# Designing a minibinder against Tenacibaculum TonB

Target, the energy transducer TonB: MKNIIRRVFILSLLFLTFSISSQNSKEVEIVDETVPFKFLEEVPVFPGCIGSKAEKKACLNKSMQLHIVKYFNIELAENLDLDPGKKRIYIQFKIDKKGLIEDVNVTAPHAKLKEESIRVIKLLPAMIPGKQKGVPVRVAYTLPITFKVKGKKRKNR

Starting minibinder, 91 residues: MKLLFKIKLPDGGGLLIDSKGRKVILPSDIFEKFEEVEKMSDENWDKFYDELADFLDDFDEDDINEDGEFVEESEKKFRKKFFELYEKYKQ

Modelled complex:
Amino acid sequence: MKNIIRRVFILSLLFLTFSISSQNSKEVEIVDETVPFKFLEEVPVFPGCIGSKAEKKACLNKSMQLHIVKYFNIELAENLDLDPGKKRIYIQFKIDKKGLIEDVNVTAPHAKLKEESIRVIKLLPAMIPGKQKGVPVRVAYTLPITFKVKGKKRKNR
Amino acid sequence: MKLLFKIKLPDGGGLLIDSKGRKVILPSDIFEKFEEVEKMSDENWDKFYDELADFLDDFDEDDINEDGEFVEESEKKFRKKFFELYEKYKQ
Repeated sequence: MKNIIRRVFILSLLFLTFSISSQNSKEVEIVDETVPFKFLEEVPVFPGCIGSKAEKKACLNKSMQLHIVKYFNIELAENLDLDPGKKRIYIQFKIDKKGLIEDVNVTAPHAKLKEESIRVIKLLPAMIPGKQKGVPVRVAYTLPITFKVKGKKRKNR
Repeated sequence: MKLLFKIKLPDGGGLLIDSKGRKVILPSDIFEKFEEVEKMSDENWDKFYDELADFLDDFDEDDINEDGEFVEESEKKFRKKFFELYEKYKQ
């Protein structure tokens, strides 16, 4: 009888340890999901941006604006023979889980405007990646540009 | 030769770039109103942009601070003109 009681007790202990080891980790699946910037909890951190989450977000927005101001060559558009009217450039890219720029796609009314847009985006520095629920995620970033190409004024004579 | 570029940022703010290459950061409420401008007829849209660009030709480097924003008095003048043109052409 004593040996039977000991064997049952050992089996019960093994059963308890087996149950503990069955805990799953829902964090195992690495998903290449891209989070739209609008829904992002923590934005990418631009170099030199410090402070609270709100301060880092404002700093990213300002840094992006200053980057475009510094590098985008608007004079390029004046030298293109574009048809008059409303034109759009649609810049789309991602900031990956390591804070690097990837997947730059540009729709533009001229190949040279597309090339300039790509050039400007590729000059962006590496960032601290954006986070969702504390986990680094890919972030989608878009820059719609609208501009007018003026028709020639009617100065007949 | 009056090219006026509007660049919208994901947070609702944005940039204007004029035909002289001047780049100015605008308040987000102004860019919200630009969505209504984009709904104008092509003729009114064209006139709005032409007159806004002409108005901006009277501005110089002292009207924009080191952060790329209008100084306070220049922002007031811009807002007044912007909404004047908006009311004129929104029909």

The site combines a target strand, Y141 to K148, with a helical face running from N61 to E78. The binder's first strand pairs with the target strand through backbone hydrogen bonds, K6 to T146 and K8 to P144, while its second and third strands lie against the helical face. Acidic residues on the binder's helices meet target K86, R88, K148 and K150.

All structures and outcomes here come from computational prediction, and none has been measured. Each design is compared with the baseline, the best design up to that point.

## 1. L15F

L15F is predicted to be harmless. On the binder's second strand, phenylalanine packs against target Q65 and I68 just as leucine does, so the larger ring finds no new partner. The baseline keeps leucine.

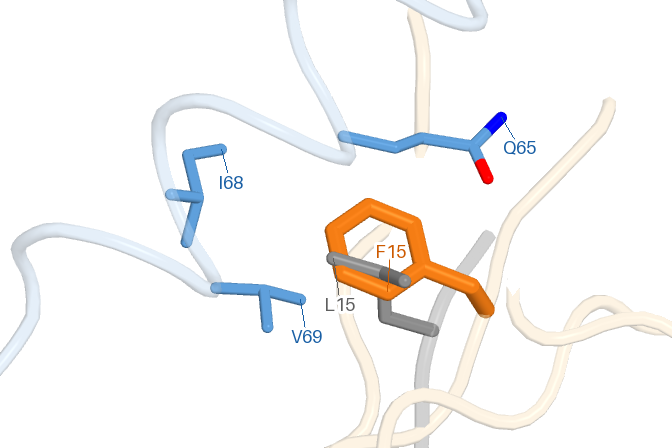
L15F beside target Q65, I68 and V69, with the old side chain gray, the new one orange and target residues blue. Only one of the repeated predictions is pictured each time, with dashes for its possible hydrogen bonds; some don't hold up in repeat predictions, and the text doesn't count them.

## 2. D50Y

Predicted affinity falls with D50Y. The aspartate, on the binder's second helix, forms salt bridges with target K148 and K150. Tyrosine lacks the charge for these, which may be why the model cannot place this binder reliably. D50 stays.

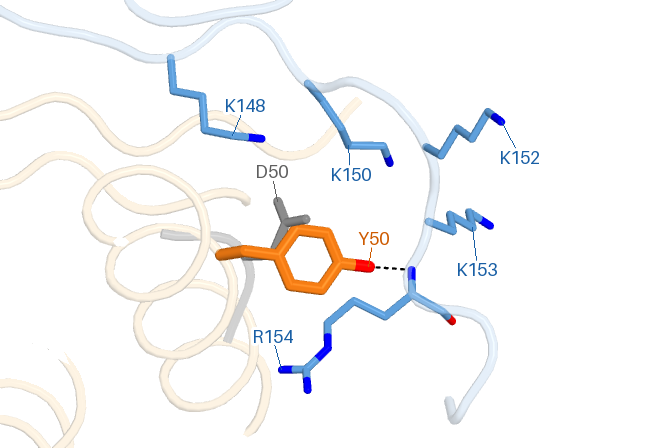
D50Y with target K148, K150 and nearby basic residues.

## 3. L4K

L4K is predicted to destabilize the complex and is dropped. This first-strand leucine only grazes target T146, F147 and K148, and the lysine variant has no dependable binding geometry. Such light contacts do not explain the loss, though a positive charge near K148 could be unfavorable.

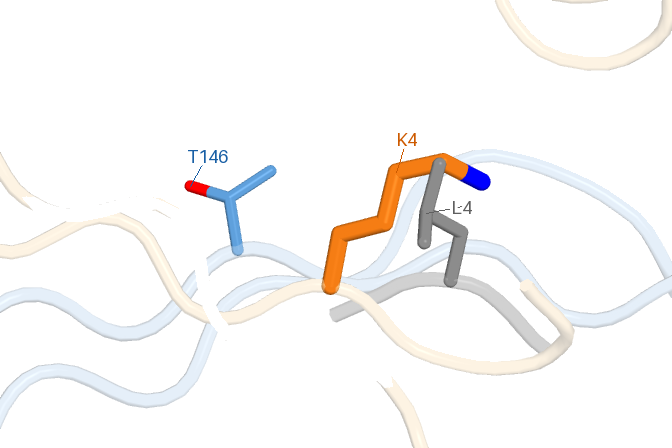
L4K and target T146.

## 4. S19Y

The modelled interaction gets stronger with S19Y. Serine in this binder loop scarcely reaches target E78, whereas tyrosine packs against it, plausibly burying more surface. Binder D50 stops packing against target K150, but the design becomes the baseline.

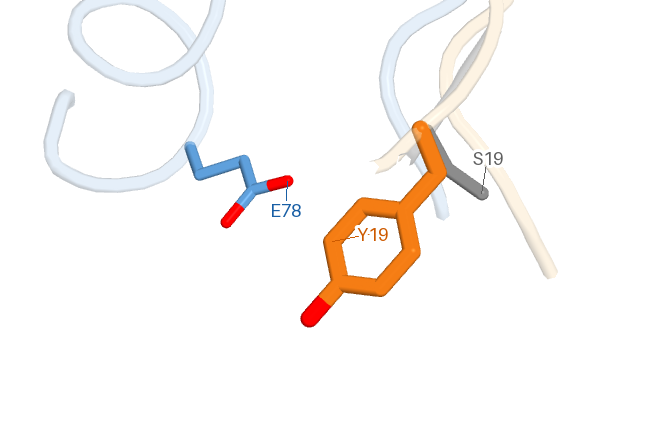
S19Y next to target E78.

## 5. L15M

L15M is predicted to be harmful. In the baseline, leucine rests on target Q65, I68 and V69; with methionine, the binder's placement becomes uncertain. Both side chains are nonpolar and similar in size, so the cause is unclear. The baseline is unchanged.

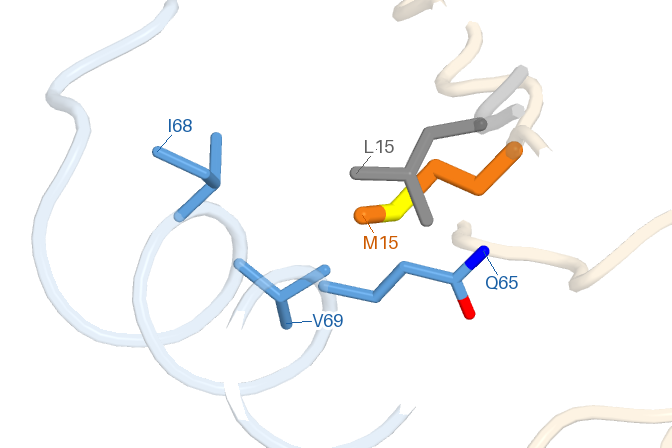
L15M with target Q65, I68 and V69.

## 6. M1P

Predicted affinity holds about steady with M1P. The binder's terminal methionine packs against target K150, and proline only brushes it, suggesting that this packing matters little. The replacement is not kept.

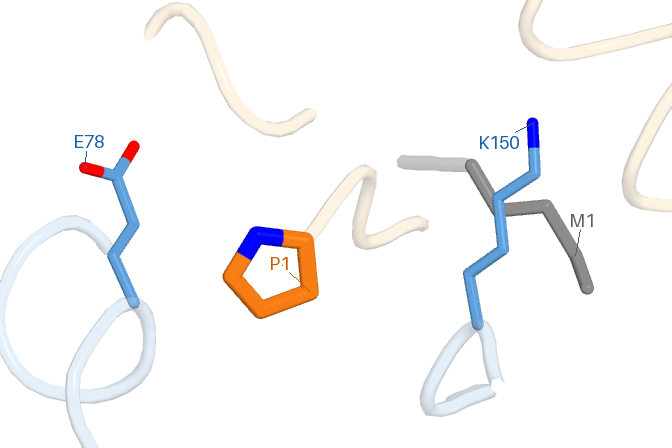
M1P near target E78 and K150, with the old binder laid onto the new pose.

## 7. D46E

D46E weakens the modelled interaction. From the second helix, the aspartate engages target K148 through packing, a salt bridge and a hydrogen bond involving the backbone. Glutamate keeps only the packing, probably because its extra methylene moves the carboxylate out of position. D46 remains.

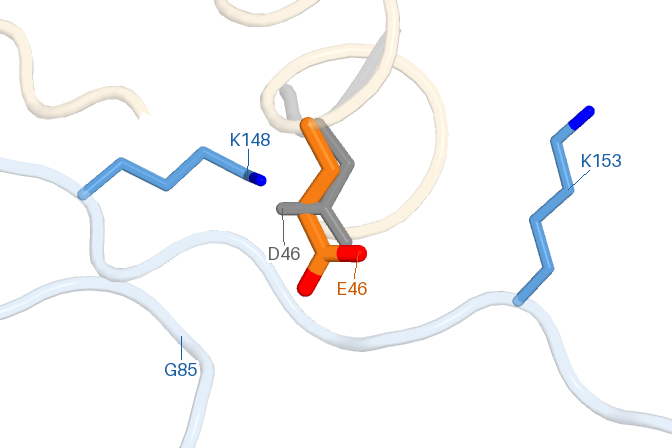
D46E with target G85, K148 and K153.

## 8. D50E

With D50E, predicted affinity drops. Aspartate pairs with target K148 in this baseline, but the longer glutamate pairs with and packs against K150 instead, and binder D46 loses its hydrogen bond to K148. Together with design 2, this suggests that both charge and reach matter, and aspartate is retained.

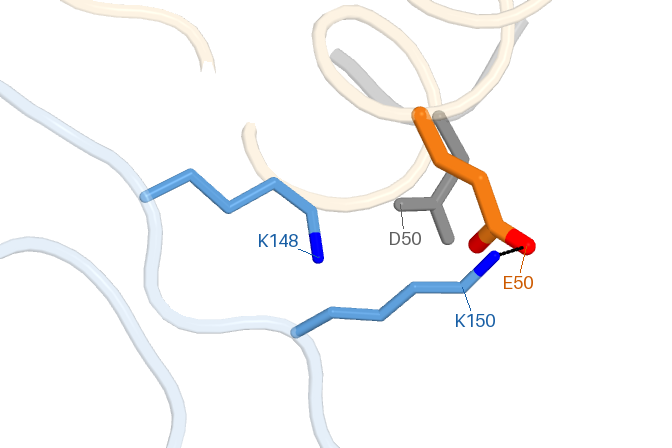
D50E alongside target K148 and K150.

## 9. K6L

K6L is predicted to be harmful. The backbone hydrogen bond to target T146 survives, and binder D50 even gains a salt bridge to target K150, so the contacts leave this result unexplained. The baseline keeps K6.

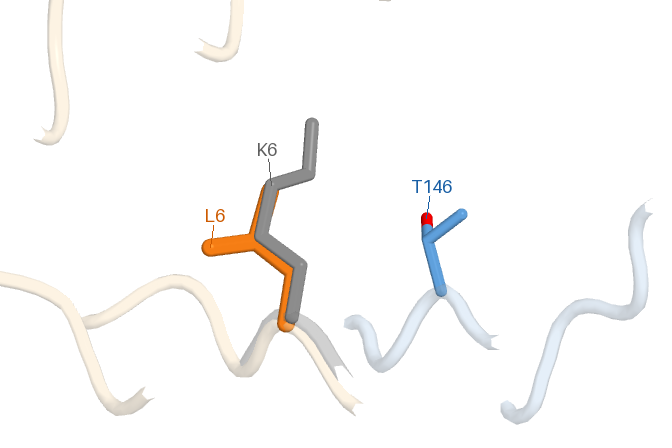
K6L opposite target T146.

## 10. K2S and Y49W

Together, K2S and Y49W are predicted to stabilize the complex. On the second helix, tyrosine packs only against target K148, while the broader tryptophan covers T146, F147 and K148. Near the binder's terminus, K2 has no lasting contact and serine just reaches target K150. Binder I17 and K23 also gain packing against target V69 and L66, respectively.

The tryptophan is a plausible source of the gain, but neither replacement is tested alone. Both enter the baseline.

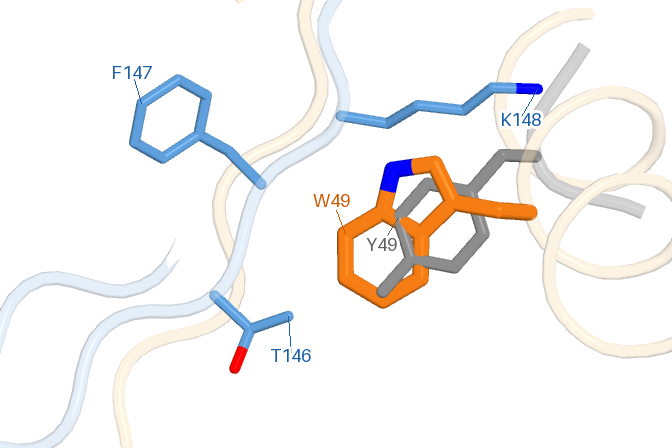
Y49W with target T146, F147 and K148.

## 11. I25L

The modelled interaction gets weaker with I25L. Isoleucine on the third strand packs against target Q65, and leucine adds K62. Elsewhere the changes are mixed: binder K6 and L15 gain packing, while K23 loses target L66 and W45 loses target T146. A β-branched residue may suit this strand better, and I25 stays.

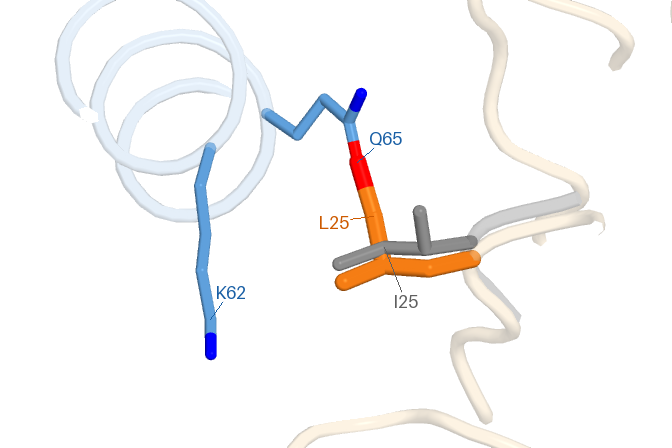
I25L beside target K62 and Q65.

## 12. P10D

Predicted affinity falls sharply with P10D. The proline, in the loop after the first strand, sits against the aromatic target residues F37 and Y141. Aspartate leaves the model without a reliable complex, perhaps because it puts a charge against those rings and loosens the loop. Proline is kept.

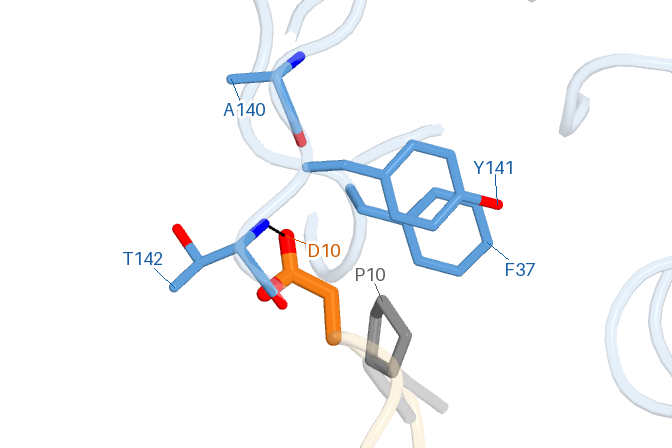
P10D near target F37 and Y141.

## 13. E38H

E38H is predicted to destabilize the complex severely. The glutamate on the first helix forms salt bridges with target K86 and R88. Histidine is shorter and mostly neutral, so it probably cannot satisfy this basic pair, and no well-defined binding mode emerges. The baseline retains E38.

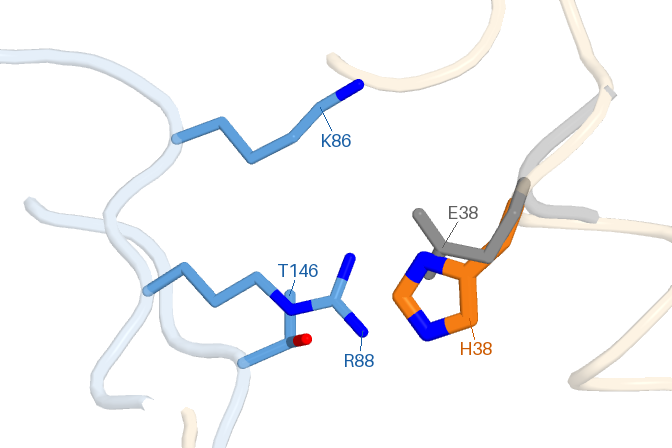
E38H with target K86, R88 and T146.

## 14. L9F, L15M and Y19G

The modelled interaction gets much stronger when L9F, L15M and Y19G are combined. At the end of the first strand, leucine packs against target N61 and Q65, whereas phenylalanine reaches M64, Q65 and L143, a more hydrophobic setting that should suit its ring. Methionine at 15 keeps leucine's contact with Q65. Y19 by now only skims target I74 and E78, and glycine has similarly faint contact with E75 and E78.

All three are carried forward, despite some lost packing at binder I7, I17 and K23. The credit cannot be divided, although F9 shows the clearest new contacts. L15M alone is predicted to be harmful in design 5, so its effect may depend on its neighbors, or the other replacements may outweigh it.

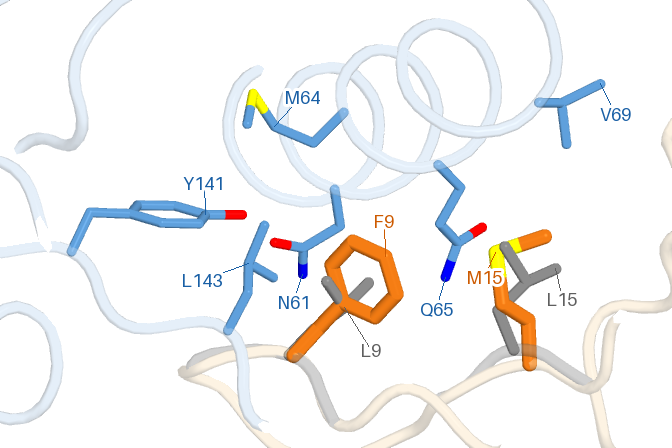
L9F and L15M with target residues including M64, Q65, V69 and L143.

## 15. G21K

G21K is predicted to be helpful and joins the baseline. Glycine on the third strand makes no persistent contact, and lysine only lightly touches target V69, F72 and I74. The benefit may be indirect: binder L3, F5 and I17 gain packing against target I74, F72 and V69, respectively, while contacts with target K57 and K62 are lost.

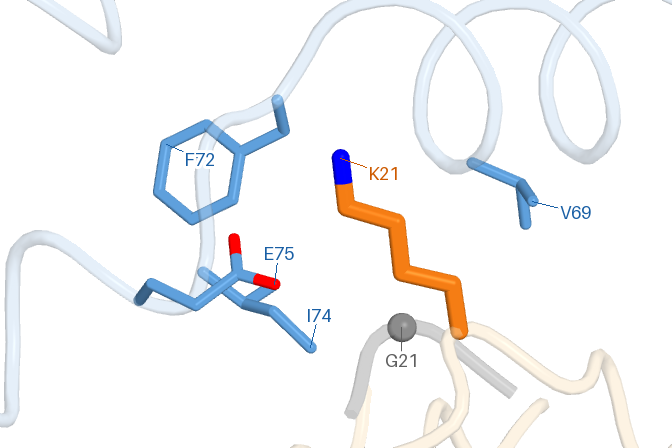
G21K near target V69, F72, I74 and E75.

## 16. K23F

Predicted affinity rises with K23F, which is kept. Lysine on the third strand packs against target V69, while phenylalanine covers both L66 and V69, likely a better match for these nonpolar side chains. Binder I7 regains target I68, and binder D67 trades its salt bridge with target K62 for a hydrogen bond involving the backbone.

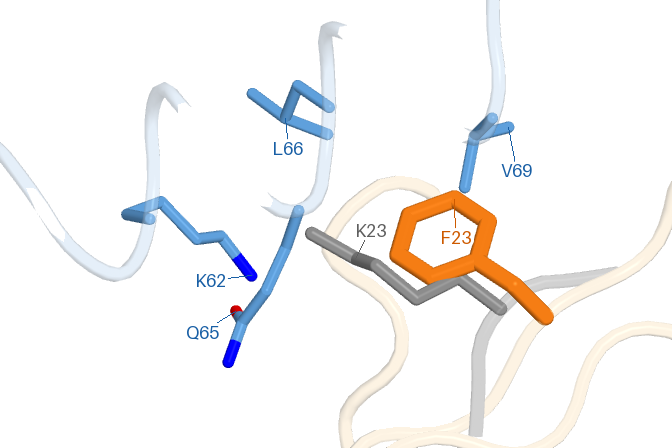
K23F with target K62, Q65, L66 and V69.

## The resulting binder

Design 16 is the best overall, with a confidently modelled interface and far stronger predicted binding than the start. Its net replacements are K2S, L9F, L15M, S19G, G21K, K23F and Y49W.

Final sequence: MSLLFKIKFPDGGGMLIDGKKRFVILPSDIFEKFEEVEKMSDENWDKFWDELADFLDDFDEDDINEDGEFVEESEKKFRKKFFELYEKYKQ

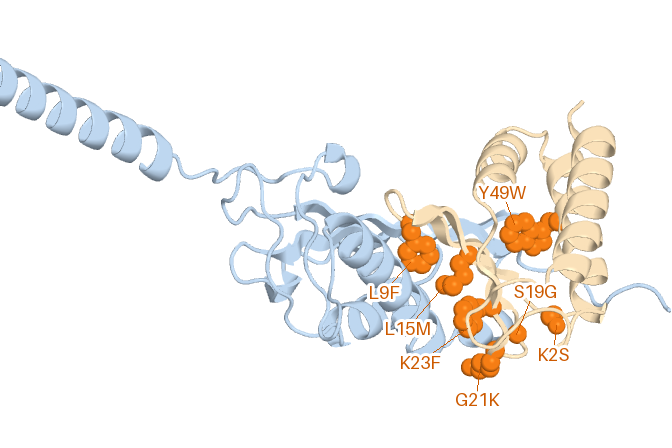
The final complex, with the target pale blue, the binder pale orange and side chains that differ from the start as orange spheres.

## What this target wants

The predictions favor a binder that pairs its backbone with target P144 and T146 and lays nonpolar side chains across the neighboring helical face. Binder F5, I7, F9, M15, I17 and F23 supply that packing, with I25 on target Q65 and P10 against target F37 and Y141. W45 and W49 cover the target strand around T146 and K148. An aromatic ring is favored at 23, and those at 9 and 49 look useful, though they are tested only in combinations.

The target's basic residues favor well-placed acids: glutamate at binder 38 for K86 and R88, and aspartate at 50 for K148. Aspartate is also preferred to glutamate at 46, although its contacts are not evident in the final model. The predictions argue most strongly against an acid in place of P10 or histidine in place of E38. They also disfavor a longer or uncharged residue at 50, lysine at 4, and leucine at 6 or 25.